The target is nucleoside diphosphate kinase, an enzyme that transfers phosphate from nucleoside triphosphates to diphosphates. The site is a polar pocket with several basic side chains, bordered by hydrophobic patches.

Target sequence: MDRTFVMIKPDGVQRGQVGGIVSRFEAKGLKLVAARFEVLPESRVIEQYQEHLSKPFFPSLKSYIRGGPCFLMVWEGRNVVAIVRKMIGATNPQEAAPGTIRGDFGIDIGRNVIHASDSPESAAREIGIHFKPAELFAYTRVDESVVYEY

Starting binder, a 92-residue helical minibinder: QKRRKFSNLQINILVRIMEEVAKKLGYSDEFAPFFIDYLLKHGPEEAYKQYKKYYSEKEKKVIIEVIEKKMNNPEFLAKMEAAEEERKRRRQ

Structure prediction before any mutation:
């Protein structure tokens, strides 16, 4: 079983999409193993976007991500990094297919609702930035035998 | 804030370009929307000025290479134009 980092951005929170998005991941059969609702501390925004600190867009990015609370999550499942990326849809919401989170809830590329790690390596890094090991819970859902073929 | 300097087709071509750039540089694909949002907000002259000032030579080289690759590919351009016509049809 793999884990991925997911963050509902301030626009997704302001638009009241948290419950609907969480419900989609649970309905898929993914297991929630951590969650936090917060305005991101500046230090974690810096860590998350460390490769872009010198870029001219970084002040706007920081202002956007810190402009209100985000809903941070870690989801667990077989191939979950790829599954979640498929569920959120294309980067530009106007190109995202209907049925995807961005396709259903987003309009503008600069307000695209949600972030998810784009690789297993990025997932491990991003989980480590936002969650201590003690904040990630190991447990078994009662329905795992009907979600997965063993 | 003047977003009308770029057509929907141009924005979507830029998305494909910047997603490939991000992949080649080992960046998260969030680089693409951040780059493009800056361009849309500030316009091409200001974006180019900041590009020259704040991007590394490696980043500049990769961006130029991907632009040249995609803009000189008639099959890519035809596919992007077809997708834009489909979007217009659904919008009408």
């Amino acid at each position: 079983m793999d884990r991925t980092f997911v963050m509902i951005k301030p626009d997704g929170v302001q638009r009241g999409q948290v419950g609907g998005i969480v419900s989609r991941f649970e309905a898929k059969g993914l297991k929630l193993v951590a969650a936090r609702f917060e305005v991101l501390p500046e230090s974690r925004v810096i860590e998350q976007y460390q490769e872009h600190l010198s870029k001219p867009f970084f002040p706007s990015l920081k202002s956007y991500i810190r402009g209100g609370p985000c809903f941070l999550m870690v989801w667990e499942g077989r191939n979950v990094v790829a599954i979640v990326r498929k569920m959120i849809g294309a980067t530009n919401p106007q190109e995202a297919a209907p049925g995807t989170i961005r396709g259903d809830f987003g309009i503008d590329i600069g307000r695209n609702v949600i972030h998810a790690s784009d690789s297993p390596e990025s997932a491990a890094r991003e989980i480590g930035i936002h969650f201590k090991p003690a904040e990630l819970f190991a447990y078994t859902r009662v329905d795992e035998s009907v979600v997965y073929e063993y | 804030q003047k977003r009308r300097k770029f057509s929907n087709l141009q924005i979507n071509i830029l998305v494909r370009i910047m997603e490939e750039v991000a992949k080649k540089l080992g960046y998260s694909d969030e680089f693409a929307p951040f780059f493009i949002d800056y361009l849309l907000k500030h316009g091409p002259e200001e974006a180019y000025k900041q590009y020259k000032k704040y991007y590394s030579e490696k980043e500049k080289k990769v961006i130029i290479e991907v632009i040249e690759k995609k803009m000189n590919n008639p099959e890519f351009l035809a596919k992007m134009e077809a997708a834009e016509e489909e979007r217009k049809r659904r919008r009408q």

Binder helix 1 lies along target T91, N92 and E95. The following loop and the start of helix 2 face the pocket around target K9, R85 and H115, while more of helix 2 runs between target F57 and I109. All structures here are modelled, and every effect on binding is a computed judgment of the interface, not a measurement.

## Variant 1: F34Y/Y54S

F34Y/Y54S is computed to be favorable. In helix 2, binder F34 rests against target Y49, F57 and L61. Tyrosine keeps the last two, trades Y49 for Y64 and adds a hydrogen bond to target K9. In helix 3, serine gives up most of the old tyrosine's contact with target P56. The new bond may help, but neither substitution is tested alone. Both enter the parent sequence.

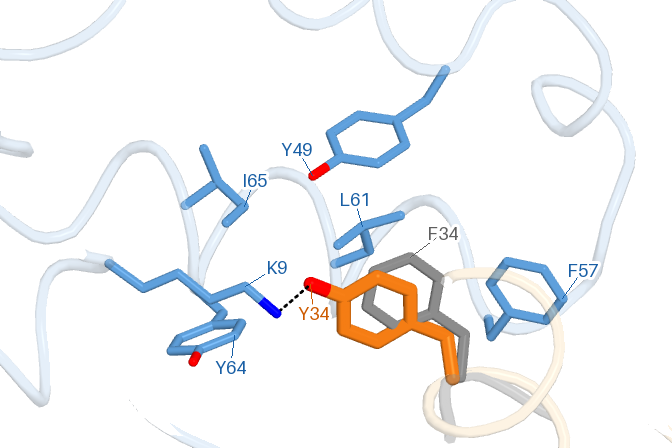
F34Y near target K9, F57, L61 and Y64, with the old side chain gray, the new one orange and target residues blue. Here and below, any dashes link polar atoms that lie close in one sampled model; a bond that most other predictions lack is treated as absent in the text.

## Variant 2: Y34V/F35I

Predicted affinity decreases with Y34V/F35I. Valine still touches target F57 and L61 but loses Y64 and the bond to K9, while binder I35 moves against target F57. That gain may not repay the shorter reach at 34, and two beta-branched residues could also strain helix 2.

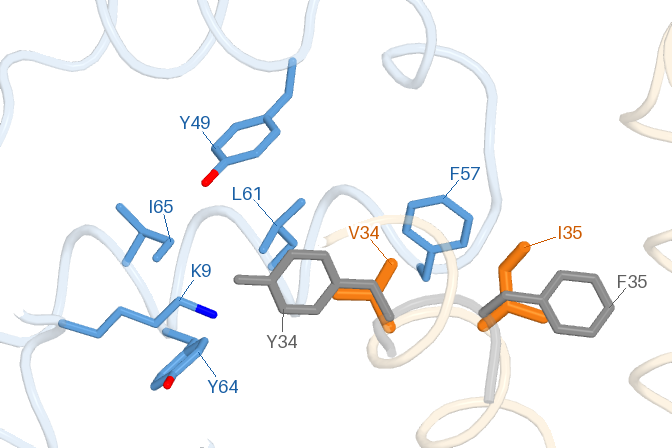
Y34V/F35I beside target K9, F57, L61 and Y64.

## Variant 3: I11E/I36L

I11E/I36L is expected to reduce affinity. Binder I11, in helix 1, only grazes target N92 and I109, whereas glutamate hydrogen-bonds to N92. In helix 2, leucine meets target I109 as isoleucine does. These contacts do not explain the decline.

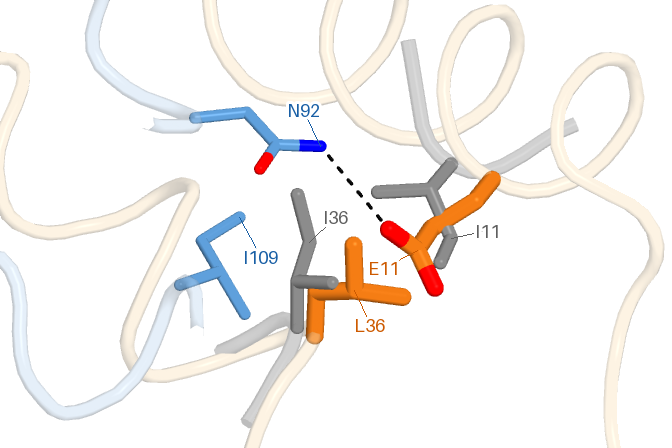
I11E/I36L with target N92 and I109.

## Variant 4: D37P/E59R

D37P/E59R is predicted to be very harmful. In the parent sequence, D37 lies against target G110, and E59 in helix 4 forms a salt bridge with target K55. The variant cannot be placed reliably on the target, so its contacts are unknown. Proline plausibly disrupts helix 2, and arginine could repel the lysine that glutamate attracts.

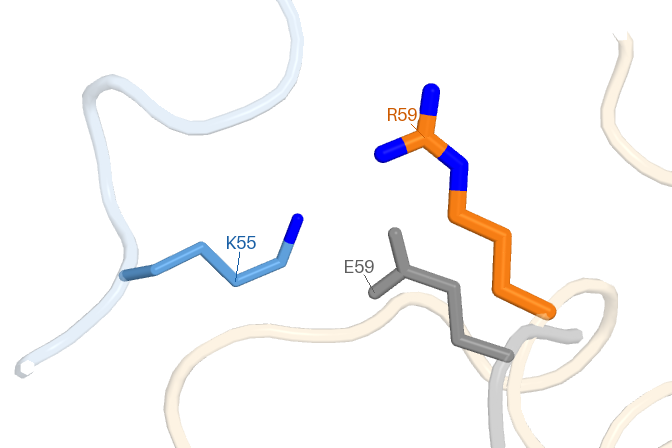
E59R with target K55.

## Variant 5: V15N/Y51R

With V15N/Y51R, predicted affinity decreases sharply. Binder position 15, in helix 1, shifts from target T91 to I109, and position 51 in helix 3 has no lasting target contact before or after. Contacts appear elsewhere, including a bond from binder N8 to target Q94. The cost may come from partly burying a polar amide, or from losing a tyrosine that supports the binder's own fold.

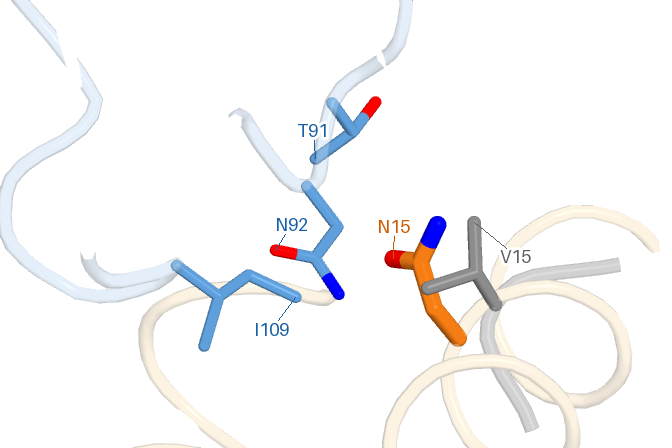
V15N near target T91, N92 and I109.

## Variant 6: R3G/Y38R

R3G/Y38R is computed to be strongly unfavorable. Binder position 3, near the N terminus, holds no consistent target contact either way. Binder Y38 in helix 2 covers target P56 and F57; arginine keeps both and bonds to the P56 backbone. Position 38 is the likelier cause, since a flexible, charged chain may cover these nonpolar rings less well than an aromatic one.

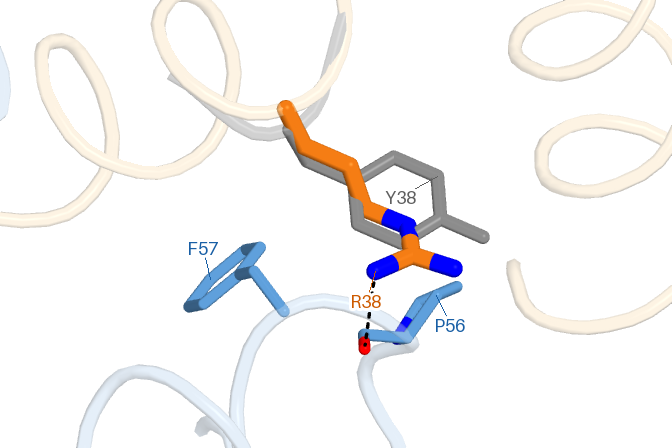
Y38R against target P56 and F57.

## Variant 7: I11F/S28R

I11F/S28R is expected to reduce affinity greatly. Binder F11 gains contact with target I109. In the loop, S28 only brushes the target, whereas arginine forms salt bridges with target E51 and E126 and bonds to the Q48 backbone, but approaches the positive R125. Hydrogen bonds from binder D29 to target D118 and binder Y34 to target K9 disappear, suggesting that the added bulk shifts the binder in the pocket.

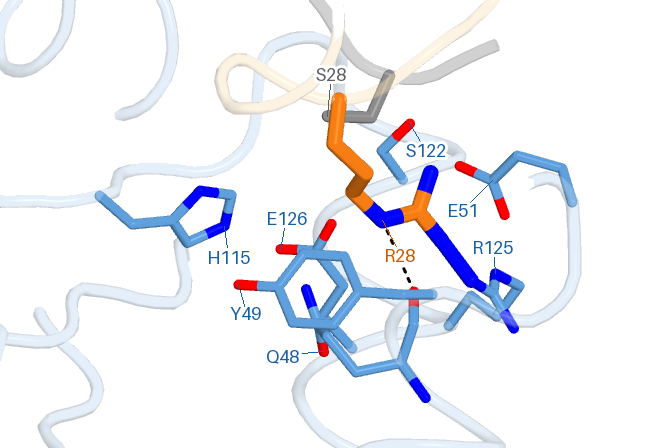
S28R among target Q48, E51, R125 and E126.

## Variant 8: N12Y/E59D

The pair N12Y/E59D is predicted to be harmful. Binder N12 in helix 1 hydrogen-bonds to target N92 and E95, while tyrosine merely leans on E95. Aspartate at 59 preserves the salt bridge to target K55, which also gains a bond from binder Y27. Losing the small amide's bonds is the more evident explanation.

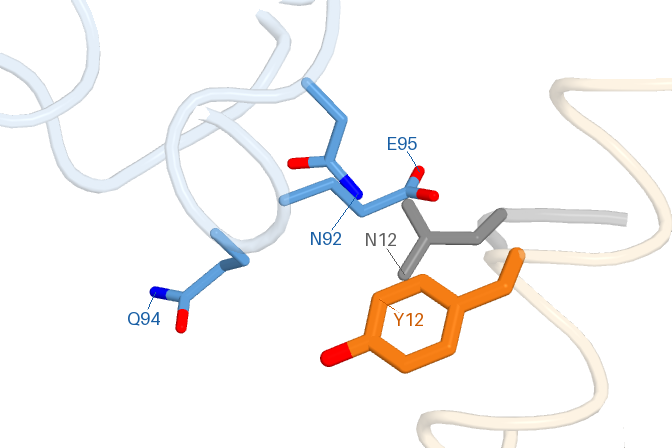
N12Y beside target N92, Q94 and E95.

## Variant 9: Y34E/Y55F

Predicted affinity increases with Y34E/Y55F, and both substitutions join the parent sequence. Glutamate stays against target F57 and L61 but gives up Y64 and the bond to K9. In the loop after helix 3, phenylalanine keeps target K55 and releases P56.

Nearby, binder D29 gains a salt bridge to target R102 and leaves the like-charged D118, losing a backbone bond there. Binder S28 now touches target Y49 and bonds to H52. Better charge matching in the basic pocket could explain the gain, though the credit cannot be divided between the substitutions.

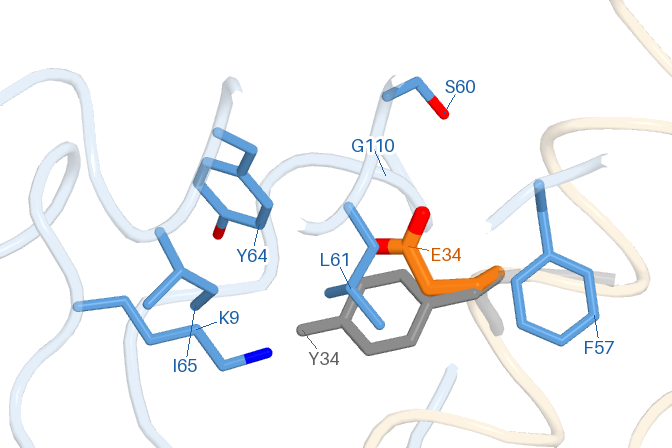
Y34E near target K9, F57, L61 and Y64.

## Variant 10: N12I/D29S

N12I/D29S is computed to be unfavorable relative to the new parent sequence. Isoleucine retains contact with target E95 but cannot make the bond to N92. Binder D29, in the loop, pairs with target R85 and R102, touches H115 and bonds to the A116 backbone; serine instead hydrogen-bonds to R85 and D118. A neutral hydroxyl probably suits two arginines less well, although either substitution could contribute.

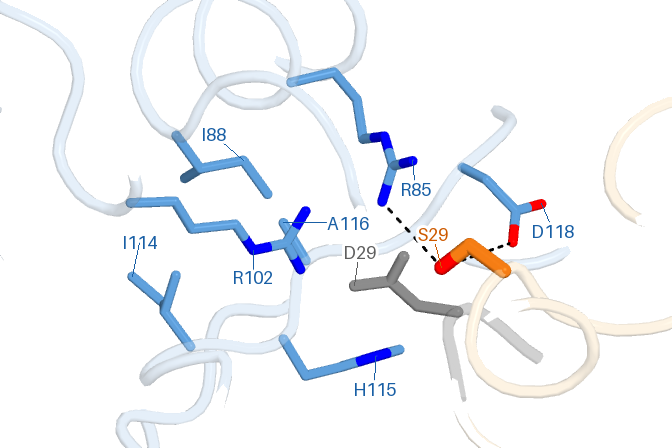
D29S among target R85, R102, H115, A116 and D118.

## Variant 11: D29S/E34Y

D29S/E34Y is expected to reduce affinity. Tyrosine at binder position 34 recovers target Y64 and the bond to K9, while serine again forfeits both salt bridges. The restored contacts apparently do not compensate for removing two negative charges near the pocket. This does not settle which residue is preferable at 34 alone.

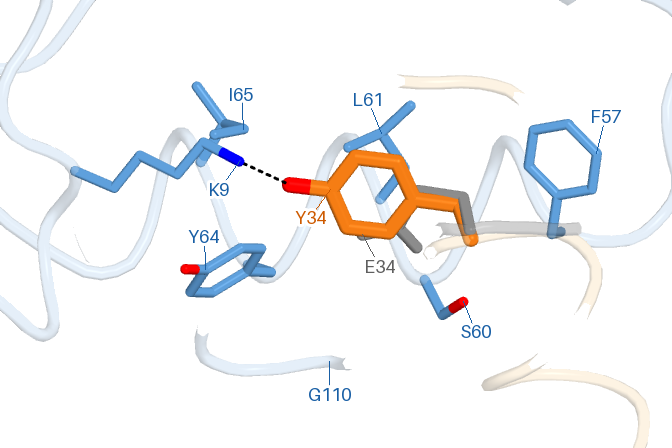
E34Y near target K9, F57, L61 and Y64.

## Variant 12: V15T/D29S

Predicted affinity decreases steeply with V15T/D29S. Threonine touches target T91 as valine does, serine again replaces salt bridges with hydrogen bonds, and binder E30 loses its bond to target Y49. The drop exceeds those of the other D29S variants, hinting that polarity at binder position 15 adds a cost.

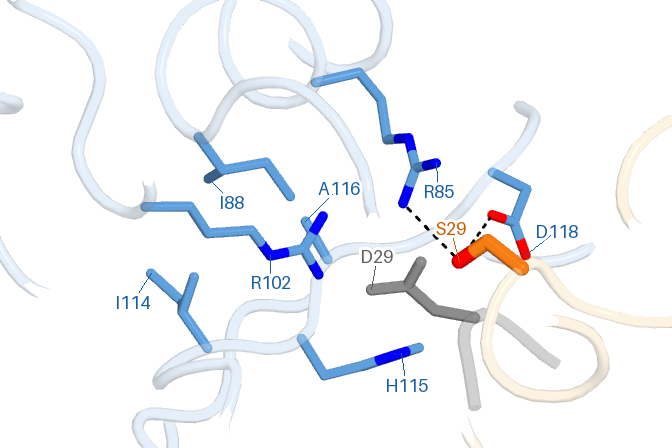
D29S with target R85, R102 and D118.

## Variant 13: V15T/E30D

V15T/E30D is predicted to be harmful. Threonine keeps target T91 and adds I109. At the start of helix 2, aspartate preserves glutamate's salt bridge to target K9 and its bonds to Y49 and H115, but loses packing against K9, L61 and H115. Binder D29 also loses its bond to target A116. The shorter acid may fill the pocket less fully and pull on the neighboring loop.

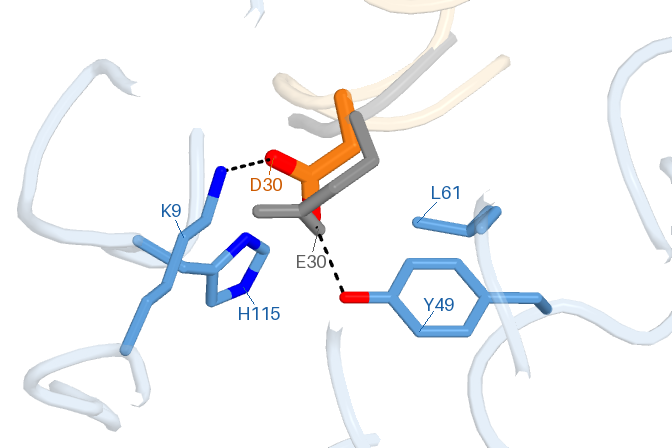
E30D among target K9, Y49, L61 and H115.

## Variant 14: E19D/P33T

E19D/P33T is predicted to be harmless but no improvement, so the parent sequence stays. In helix 1, aspartate maintains the hydrogen bond to target T91. In helix 2, threonine keeps proline's contact with target I109 but not T91, which binder D19 and D29 now rest against. Binder S28 loses target Y49 and H52, as in variants 10 to 13, so that loss alone probably does not explain their declines.

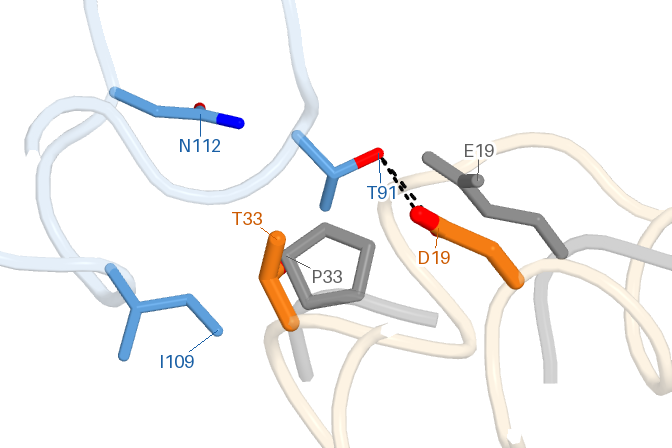
E19D/P33T beside target T91, I109 and N112.

## Variant 15: E30D/F55Y

The combination E30D/F55Y is computed to be highly unfavorable. Aspartate again keeps its polar partners while packing less, and binder D29 slips from target H115 toward D118. Tyrosine at binder position 55 regains target P56. The short acid is a recurring suspect, but the restored hydroxyl may also matter; the contacts leave the size of the drop unexplained.

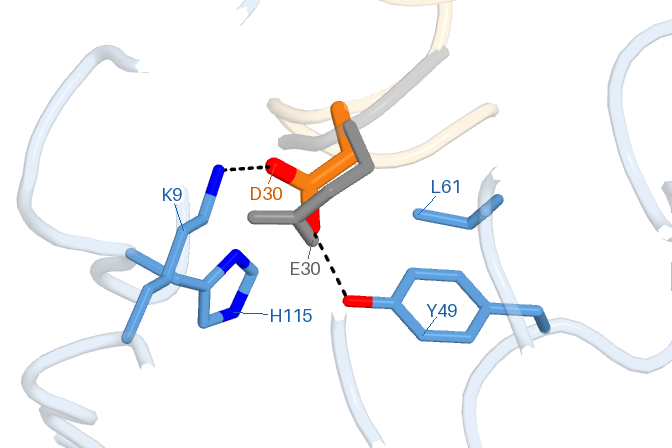
E30D with target K9, Y49, L61 and H115.

## Variant 16: Y27F/S54N

With Y27F/S54N, predicted affinity decreases. Either ring at binder loop position 27 lies against target E51 and H52, and either side chain at binder position 54 only skims target S54, K55 and P56. The unchanged contacts offer no explanation.

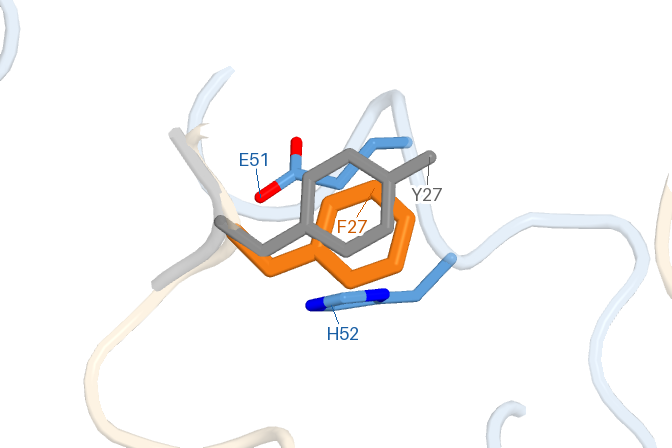
Y27F against target E51 and H52.

## Variant 17: D29A/E34R

D29A/E34R is expected to reduce affinity. Alanine abandons the salt bridges to target R85 and R102 and settles against D118. Arginine keeps target F57 and L61 and adds Y64 and G110, but brings positive charge close to K9 and R111. Both substitutions plausibly worsen the charge match with the pocket.

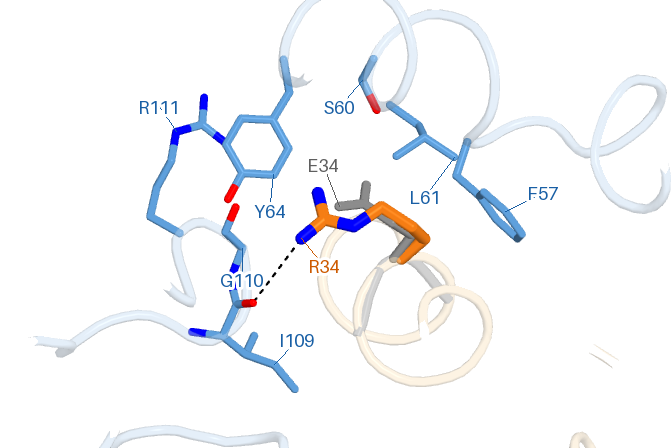
E34R near target F57, L61, Y64, G110 and R111.

## The final design

The best design is variant 9, which differs from the start by F34E/Y54S/Y55F. Together these are expected to enhance affinity greatly, and the interface is modelled with confidence.

Final sequence: QKRRKFSNLQINILVRIMEEVAKKLGYSDEFAPEFIDYLLKHGPEEAYKQYKKSFSEKEKKVIIEVIEKKMNNPEFLAKMEAAEEERKRRRQ

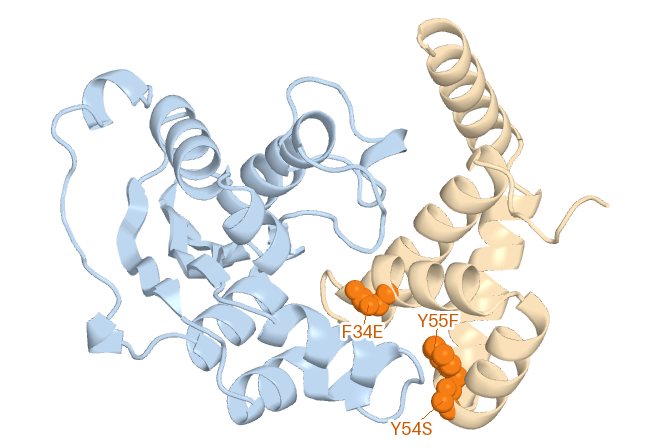
The final complex, with the target pale blue, the binder pale orange and side chains that differ from the start as orange spheres.

## What the target wants from a binder

The predictions favor acids facing the pocket: aspartate at binder position 29 for target R85 and R102, and glutamate at 30, long enough to pack well while bonding to target K9, Y49 and H115. Binder position 34 rests on target F57 and L61, and fares best as glutamate accompanied by binder F55.

Around this center, the favored binder has aromatic F31 and Y38 on target F57, Y27 on target H52, and an acid at 59 for target K55. Helix 1 offers a small amide at 12 to target N92, with nonpolar V15 and an acid at 19 against target T91. Binder positions 19 and 33 appear to tolerate modest change.

Because substitutions come in pairs, these preferences remain inferences. The predictions argue against neutralizing binder position 29, shortening 30, placing arginine at 28, 34 or 38, making 15 polar, or putting proline in the middle of helix 2. They favor preserving charge match and close packing over simply adding hydrogen bonds.